A surface rich in arginine and lysine, with a tryptophan and a valine among them, poses a double problem: a binder must accommodate positive charge while covering greasy side chains. Here that surface is a largely helical site on an OmpR/PhoB-type domain-containing protein from Actinomycetota, and the binder is an antibody Fv. Every structure and binding outcome below is computed rather than measured.

Target: MQRRGRGAPEEVPSITVGSLVINPQQRDVRLDGVPIRLTRREFDVLAYLAGRVGRVVSRRELLTQVWQQDRIGEEQTIDVHISWLRRKLGETAAAPRFLHTVRGVGVKLVEPE

Starting design: VH: QVQLQQSGPRLVRPSQTLSLTCAISGDSISNSRDYWSWIRQSPSRGLEWLGRTFYDGSWQNYYAVSVKSRITVNPDTSRNQFTLQLNSVTPEDTALYYCARDTFERPSNYFIAYWGQGTLVTVSS VL: QSALTQPASVSGSPGQSITISCTGTSSDVEDLDSASWYQQHPDKAPKVLLYDVDKRPSGVSSRFSGSKSGNTASLTISGLQAEDQADYHCSSDGFDGSWVFGGGTKLTVL

Folding the sequences together gives this model.
Amino acid sequence: MQRRGRGAPEEVPSITVGSLVINPQQRDVRLDGVPIRLTRREFDVLAYLAGRVGRVVSRRELLTQVWQQDRIGEEQTIDVHISWLRRKLGETAAAPRFLHTVRGVGVKLVEPE
Amino acid sequence: QVQLQQSGPRLVRPSQTLSLTCAISGDSISNSRDYWSWIRQSPSRGLEWLGRTFYDGSWQNYYAVSVKSRITVNPDTSRNQFTLQLNSVTPEDTALYYCARDTFERPSNYFIAYWGQGTLVTVSS
Amino acid sequence: QSALTQPASVSGSPGQSITISCTGTSSDVEDLDSASWYQQHPDKAPKVLLYDVDKRPSGVSSRFSGSKSGNTASLTISGLQAEDQADYHCSSDGFDGSWVFGGGTKLTVL
């Protein structure tokens, strides 16, 4: 992503993952057309994963990229935010749809089958 | 209707472990929606969140940084309750302790919907 | 020091409206989108009045309303009643997934 002048038109496309639509410009999320209210950090985590659909992202990578790597040893923060996201998306770790944990590696966002 | 009932000793000596129990009725502690928290209140610090436990296919915990080295929150699914253990207490741990149920109503964020009745714990010799 | 700042006390007369503020004062608390408010009468547990800034659980009077501007959430109580005399606590999630509380506000009904 390149630098652009303030106020210049910049297309920031919505990200669609199945029925999940993420609008980075307006910081808006919809599931099956219904808005989902997210906290700031929940949105940033979801958007990061949505930019890398299918890729397993580690807790440390999320801390580094979303929390700016200044909270060493705080991987449980990621687990809390993933847990909140799952419940707001209508799923659980035991019955995942969009958010899949890869044990010992991290979490990925996928399009549900 | 969900209810939270607390029990445990009200007087604890310095350096000992504070232990409290919160019994849940009206829902399962292992439901995959809710979080189960401990919160305390003192005149000097006001309300202070201590930590939570929750079930998401396995049991998870998250603790406040201020007490992380001394706290354990344990679920007990067979008794539908959860406990607080706070080690090495000092008089500064004297407070009114609450258990609580955090939930949300789609499409909301989480909030603390239910509070236990409170247990005043005094740490004194 | 709490990351959320509330006035220590406010007062009002029956029938008036009052507003209690809750301001985020550190990087651990941002825009208060998850702000919640709890009412606590003496010797009672807190009870939720508002969540998500302005949403009321079932059974909470419409006299209680909430708003937010920037890093400040506000609780407004209209048509003040003697029974509103209590402590009021704001809360928000922290960036790390904790809960953060304000120091509380004692409301006196004159």

HC and LC mark the antibody's heavy and light chains, each numbered sequentially; unprefixed residues belong to the target.

## Variant 1: Light-chain CDR3

Problem: LC D93 grazes T39 and W84, while LC F95 rests on R41 and hydrogen-bonds to W67 through its backbone. What do LC D93L and LC F95N do?

Solution: Predicted binding is stronger, and both swaps carry forward. LC L93 packs against W84, and LC N95 against W67. Leucine plausibly suits the tryptophan ring better than a carboxylate does, though neither swap is tested alone.

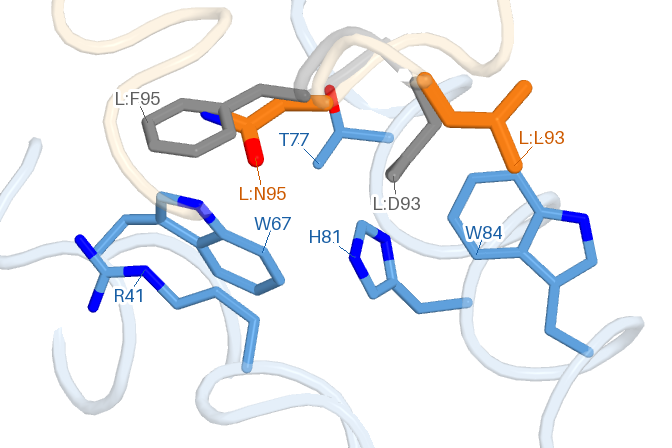
LC D93L and LC F95N near R41, W67 and W84, with the old binder overlaid on the new pose (old side chains gray, new orange, target blue). These views use one predicted model apiece and draw its polar contacts as dashes; a bond that most other predictions lack is treated as absent in the text.

## Variant 2: A hydroxyl and a shorter acid

Problem: HC F104 lies against R87 and K88, and LC E30 forms a salt bridge with R41. How do HC F104Y and LC E30D fare?

Solution: The modelled interaction gets weaker. The tyrosine packs only against K88, and the aspartate loses the salt bridge. Either loss could be responsible.

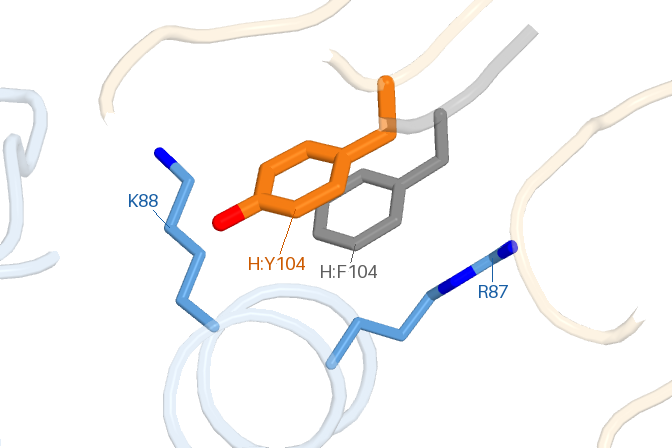
HC F104Y beside R87 and K88.

## Variant 3: Acids and amides

Problem: HC D56 skims R87 and the T92–A94 stretch, HC N109 hydrogen-bonds to K88, and the LC D96 backbone bonds to Q76. What follows from HC D56N, HC N109D and LC D96N?

Solution: The set is predicted to be very damaging. LC N96 meets T77, but HC D109, HC F104 and HC R106 all lose contacts with K88, a likely cause. An acid near a lysine does not guarantee a salt bridge.

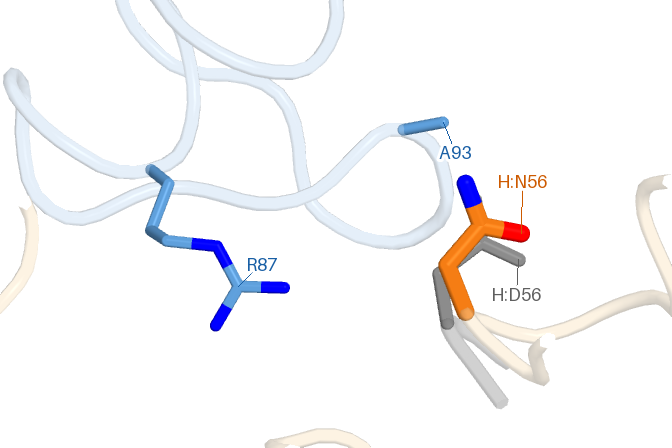
HC D56N near R87 and A93.

## Variant 4: Both CDR3 loops

Problem: HC F104 covers R87 and K88, and LC N95 touches W67. What about HC F104Y with LC N95P?

Solution: Predicted binding is much weaker. The proline backbone bonds to W67, but the tyrosine only brushes R87 and HC R106 releases K88, again suggesting that this patch matters.

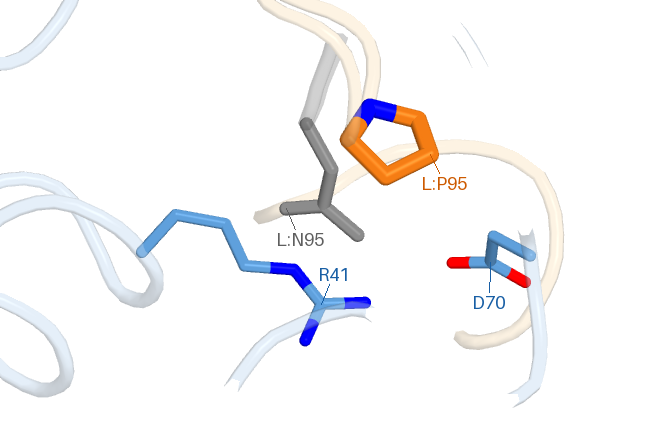
LC N95P with R41 and D70, the old binder overlaid on the new pose.

## Variant 5: A leucine and a glutamate

Problem: HC Y55 lightly touches R87, as LC G97 does V80 and W84. What happens with HC Y55L and LC G97E?

Solution: The modelled interaction gets far weaker, and no reliable binding arrangement emerges. A charge beside those nonpolar residues may be costly, but there are no trustworthy contacts to check.

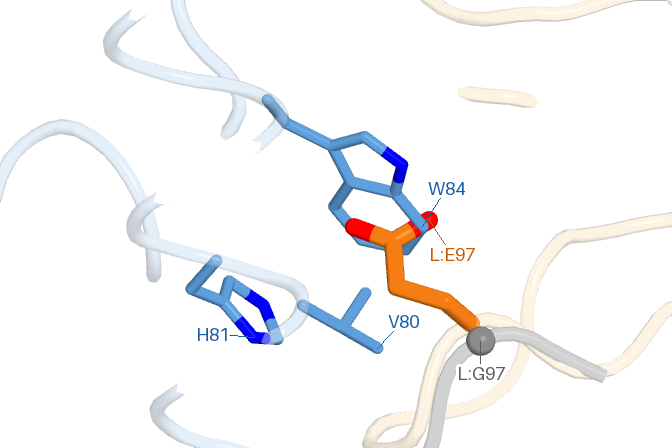
LC G97E near V80, H81 and W84, with the variant overlaid on the earlier pose.

## Variant 6: Acids to hydrophobes

Problem: HC D56 sits loosely by R87 and T92–A94, and LC D31 by R40 and R41. How do HC D56I and LC D31W compare?

Solution: Together they are predicted to be severely damaging. The tryptophan lies against R40, but the antibody shifts, losing the HC S32 bond to R87 and HC F104 packing against K88. The added bulk may force that move.

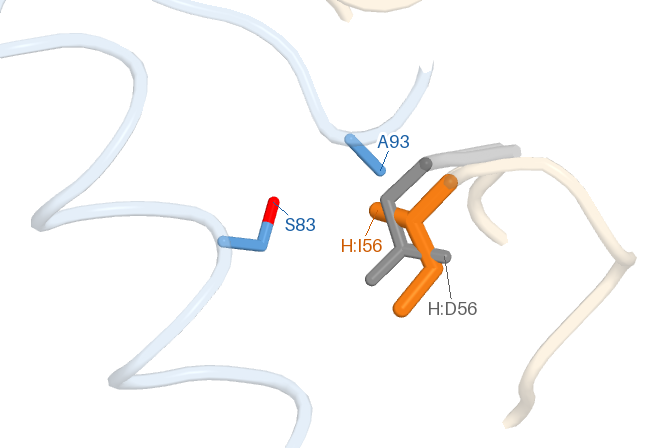
HC D56I near S83 and A93, the old binder overlaid on the new pose.

## Variant 7: Redistributing charge

Problem: HC N109 bonds to K88, LC E30 pairs with R41, and LC D54 grazes R37. What do HC N109E, LC E30D and LC D54S bring?

Solution: Predicted binding is weaker. HC E109 and LC S54 find no lasting partner, and the salt bridge disappears. As in variant 3, disturbed K88 contacts may contribute.

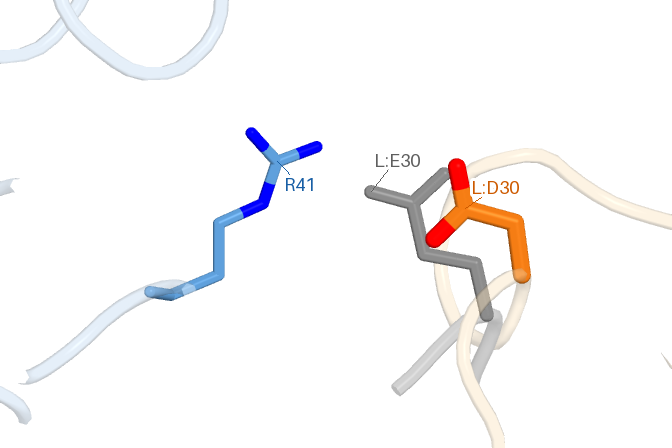
LC E30D beside R41.

## Variant 8: Around the W84 helix

Problem: The HC S32 backbone bonds to R87, HC Y35 bonds to W84, HC F54 brushes R87, and LC E30 pairs with R41. What about HC S32T, HC Y35M, HC F54Y and LC E30D?

Solution: The combination is predicted to be advantageous and becomes the best design so far. HC M35 packs across V80, W84 and R87, while HC Y54 contacts V80 and S83 and hydrogen-bonds to the V80 backbone. HC T32 adds contact with T92, and LC D30 now forms salt bridges with R40 and R41.

Flexible methionine may mould to the helix while the tyrosine hydroxyl anchors it, but no swap earns the credit alone. LC E30D also appears in two rejected variants, so its contacts seem to depend on context.

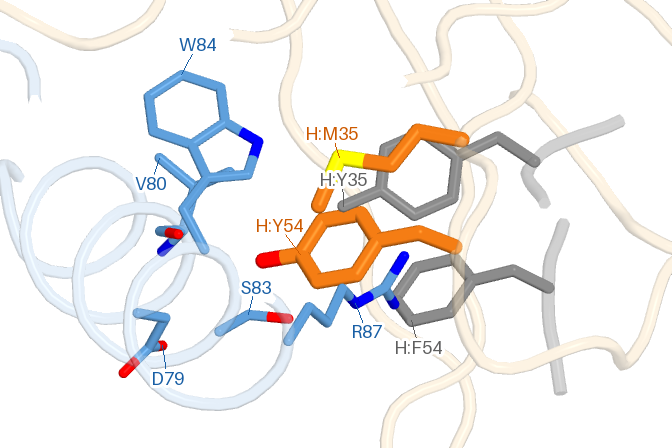
HC Y35M and HC F54Y with V80, S83, W84 and R87.

## Variant 9: The periphery

Problem: HC W59 and HC E105 lack persistent target contacts, and HC P107 skims P35–R37. Do HC W59F, HC E105G and HC P107T matter?

Solution: They are predicted to be tolerated, with little change, and are not kept. The replacements at most graze the target, which probably explains the indifference.

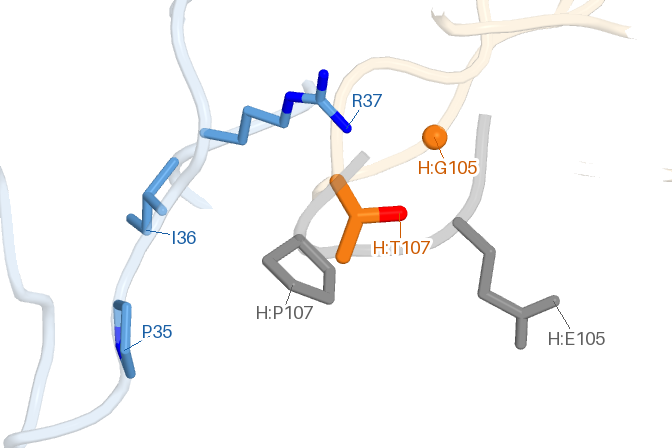
HC P107T and HC E105G with P35, I36 and R37.

## Variant 10: Tyrosines and a leucine

Problem: The HC R33 and LC D33 backbones bond to R87 and R37 respectively, HC F104 covers R87 and K88, and LC D31 grazes R40. How do HC R33Y, HC F104Y, LC D31Y and LC D33L perform?

Solution: The modelled interaction gets weaker. Both backbone bonds survive and HC Y33 leans on R87, but HC Y104 stops packing there and LC D30 loses R41. Those losses may outweigh the gain.

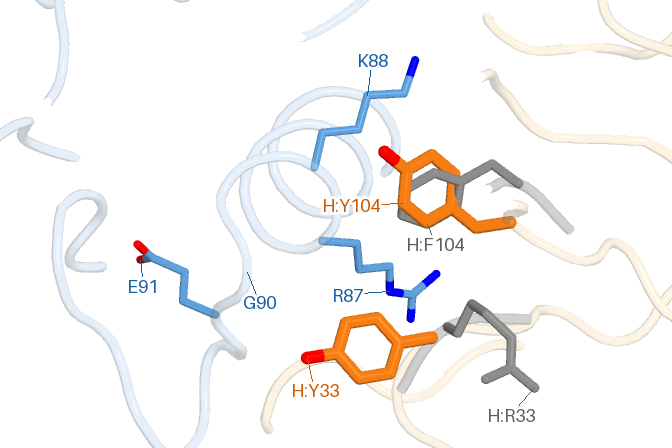
HC F104Y and HC R33Y near R87 and K88.

## Variant 11: Branched side chains

Problem: HC Y110 rests on W84, while HC R52 and LC G97 skim V80 and W84. What comes of HC R52L, HC Y110I and LC G97L?

Solution: Predicted binding is far weaker. HC I110 retains W84, and LC L97 contacts T39, V80, H81 and W84, yet HC M35 and HC Y54 lose V80. That leucine may crowd them out.

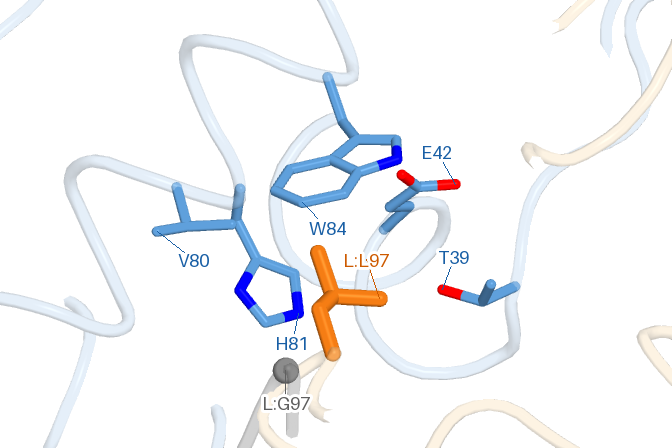
LC G97L among T39, V80, H81 and W84.

## Variant 12: Heavy-chain CDR3

Problem: HC P107 brushes P35–R37, and HC I112 has no lasting target contact. What do HC P107T and HC I112L change?

Solution: The pair is predicted to be highly damaging. Local contacts hardly change and do not explain this, although contacts with R87, V80 and R41 drop elsewhere. Since variant 9 tolerates HC P107T, an indirect effect of HC I112L is possible.

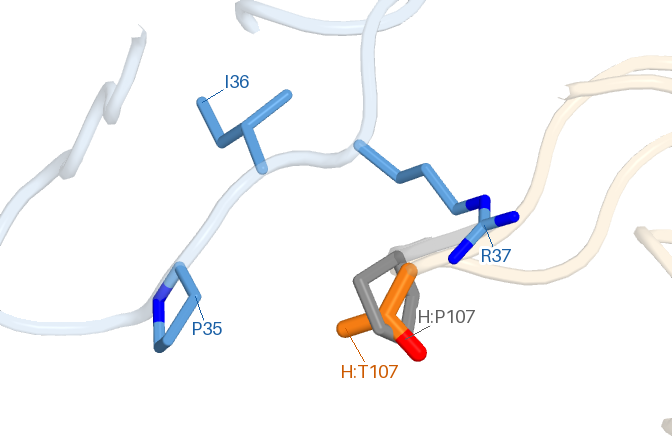
HC P107T beside P35, I36 and R37.

## Variant 13: Moving a ring

Problem: HC M35 spans V80, W84 and R87, and HC Y54 engages V80 and S83. What about HC M35F with HC Y54L?

Solution: The modelled interaction gets much weaker. Phenylalanine keeps W84 and R87, but both positions lose V80, and leucine has no hydroxyl to bond with. Hydrophobicity alone seems insufficient.

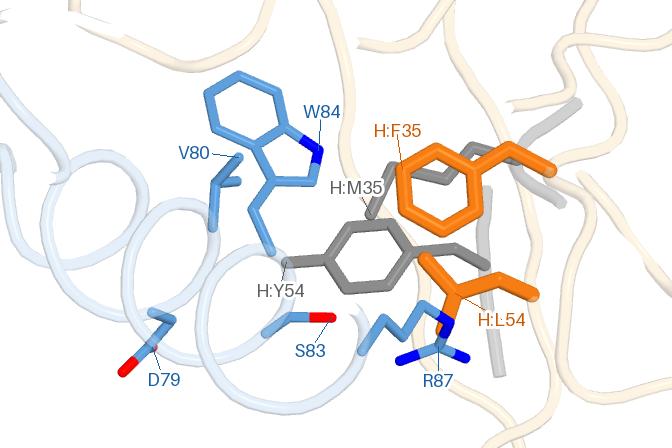
HC M35F and HC Y54L with V80, S83, W84 and R87.

## Variant 14: Serines in and out

Problem: HC Q60 grazes D79, HC P107 skims P35–R37, and HC S108 brushes R37 and K88; LC N95 contacts R41 and W67. How do HC Q60S, HC P107T, HC S108L and LC N95S fare?

Solution: Predicted binding is about the same, so the best design so far stays. HC L108 packs against R37 and K88 while LC S95 loses R41, perhaps an even trade.

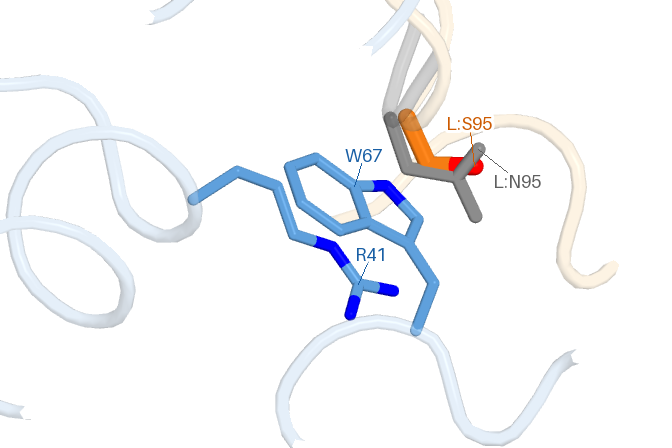
LC N95S near R41 and W67.

## Variant 15: Beta branches

Problem: The HC D34 backbone bonds to R87, and HC S108 lightly touches R37 and K88. What follows from HC D34V and HC S108T?

Solution: These swaps are predicted to be damaging. Threonine meets R37, but valine disengages, and its neighbours lose contacts with R87 and T92. The aspartate may help shape this loop.

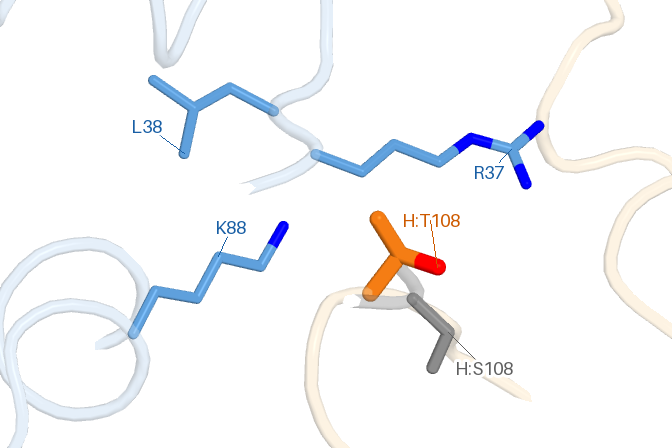
HC S108T near R37, L38 and K88.

## Variant 16: Longer side chains

Problem: HC D102 and LC A35 make no consistent target contact, and the LC D96 backbone bonds to T77. What do HC D102E, LC A35L and LC D96E do?

Solution: The modelled interaction gets stronger, and all three are kept. Their own contacts are unchanged, while HC R52 gains packing against W84 and HC Y62 loses its bond to T77. The contacts give no clear explanation.

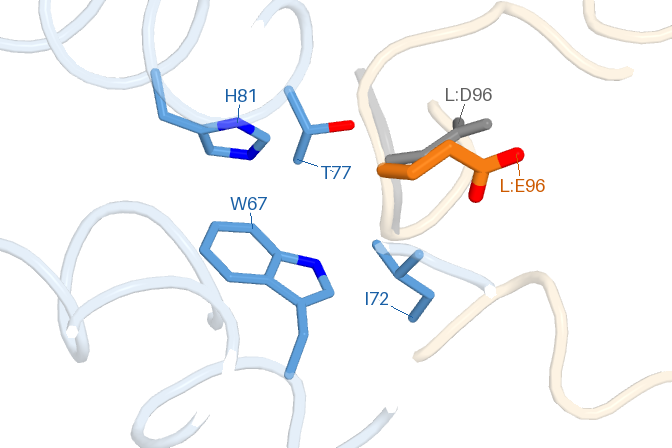
LC D96E with W67, T77 and H81.

## What the predictions favor

Variant 16 is the overall best, combining its swaps with those of variants 1 and 8. Its predicted binding is much stronger than the starting design's, and its interface is confidently modelled.

Final design: VH: QVQLQQSGPRLVRPSQTLSLTCAISGDSISNTRDMWSWIRQSPSRGLEWLGRTYYDGSWQNYYAVSVKSRITVNPDTSRNQFTLQLNSVTPEDTALYYCARETFERPSNYFIAYWGQGTLVTVSS VL: QSALTQPASVSGSPGQSITISCTGTSSDVDDLDSLSWYQQHPDKAPKVLLYDVDKRPSGVSSRFSGSKSGNTASLTISGLQAEDQADYHCSSLGNEGSWVFGGGTKLTVL

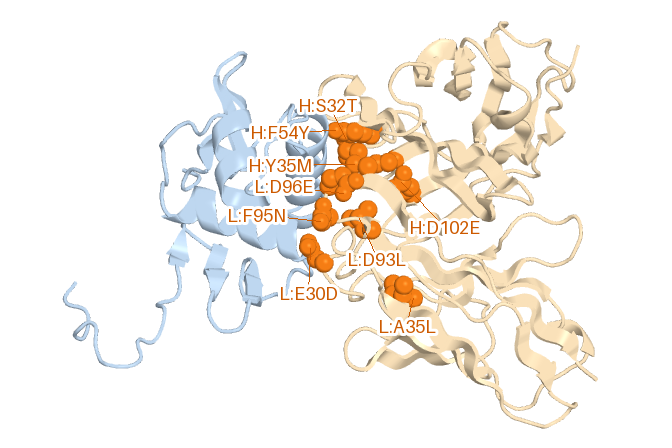
The final complex, with the target pale blue, the binder pale orange and changed side chains as orange spheres.

The predictions favor nonpolar cover for W84 from flexible HC M35, aliphatic LC L93 and aromatic HC Y110, with HC Y54 supplying both a ring and a hydrogen bond at V80. R87 and K88 call for backbone bonds from HC 32–34 and HC R106, phenylalanine at HC 104 and a neutral amide at HC 109. Acids fit at LC 30, LC 52 and HC 56, pairing with R41, R37 and R86 respectively.

The predictions argue against tyrosine at HC 104, acids at HC 109, and replacing LC G97 or HC D56, although each is tried only alongside other swaps. Extra hydrophobic contact appears a poor bargain when it costs the existing hold on V80, R87 or K88.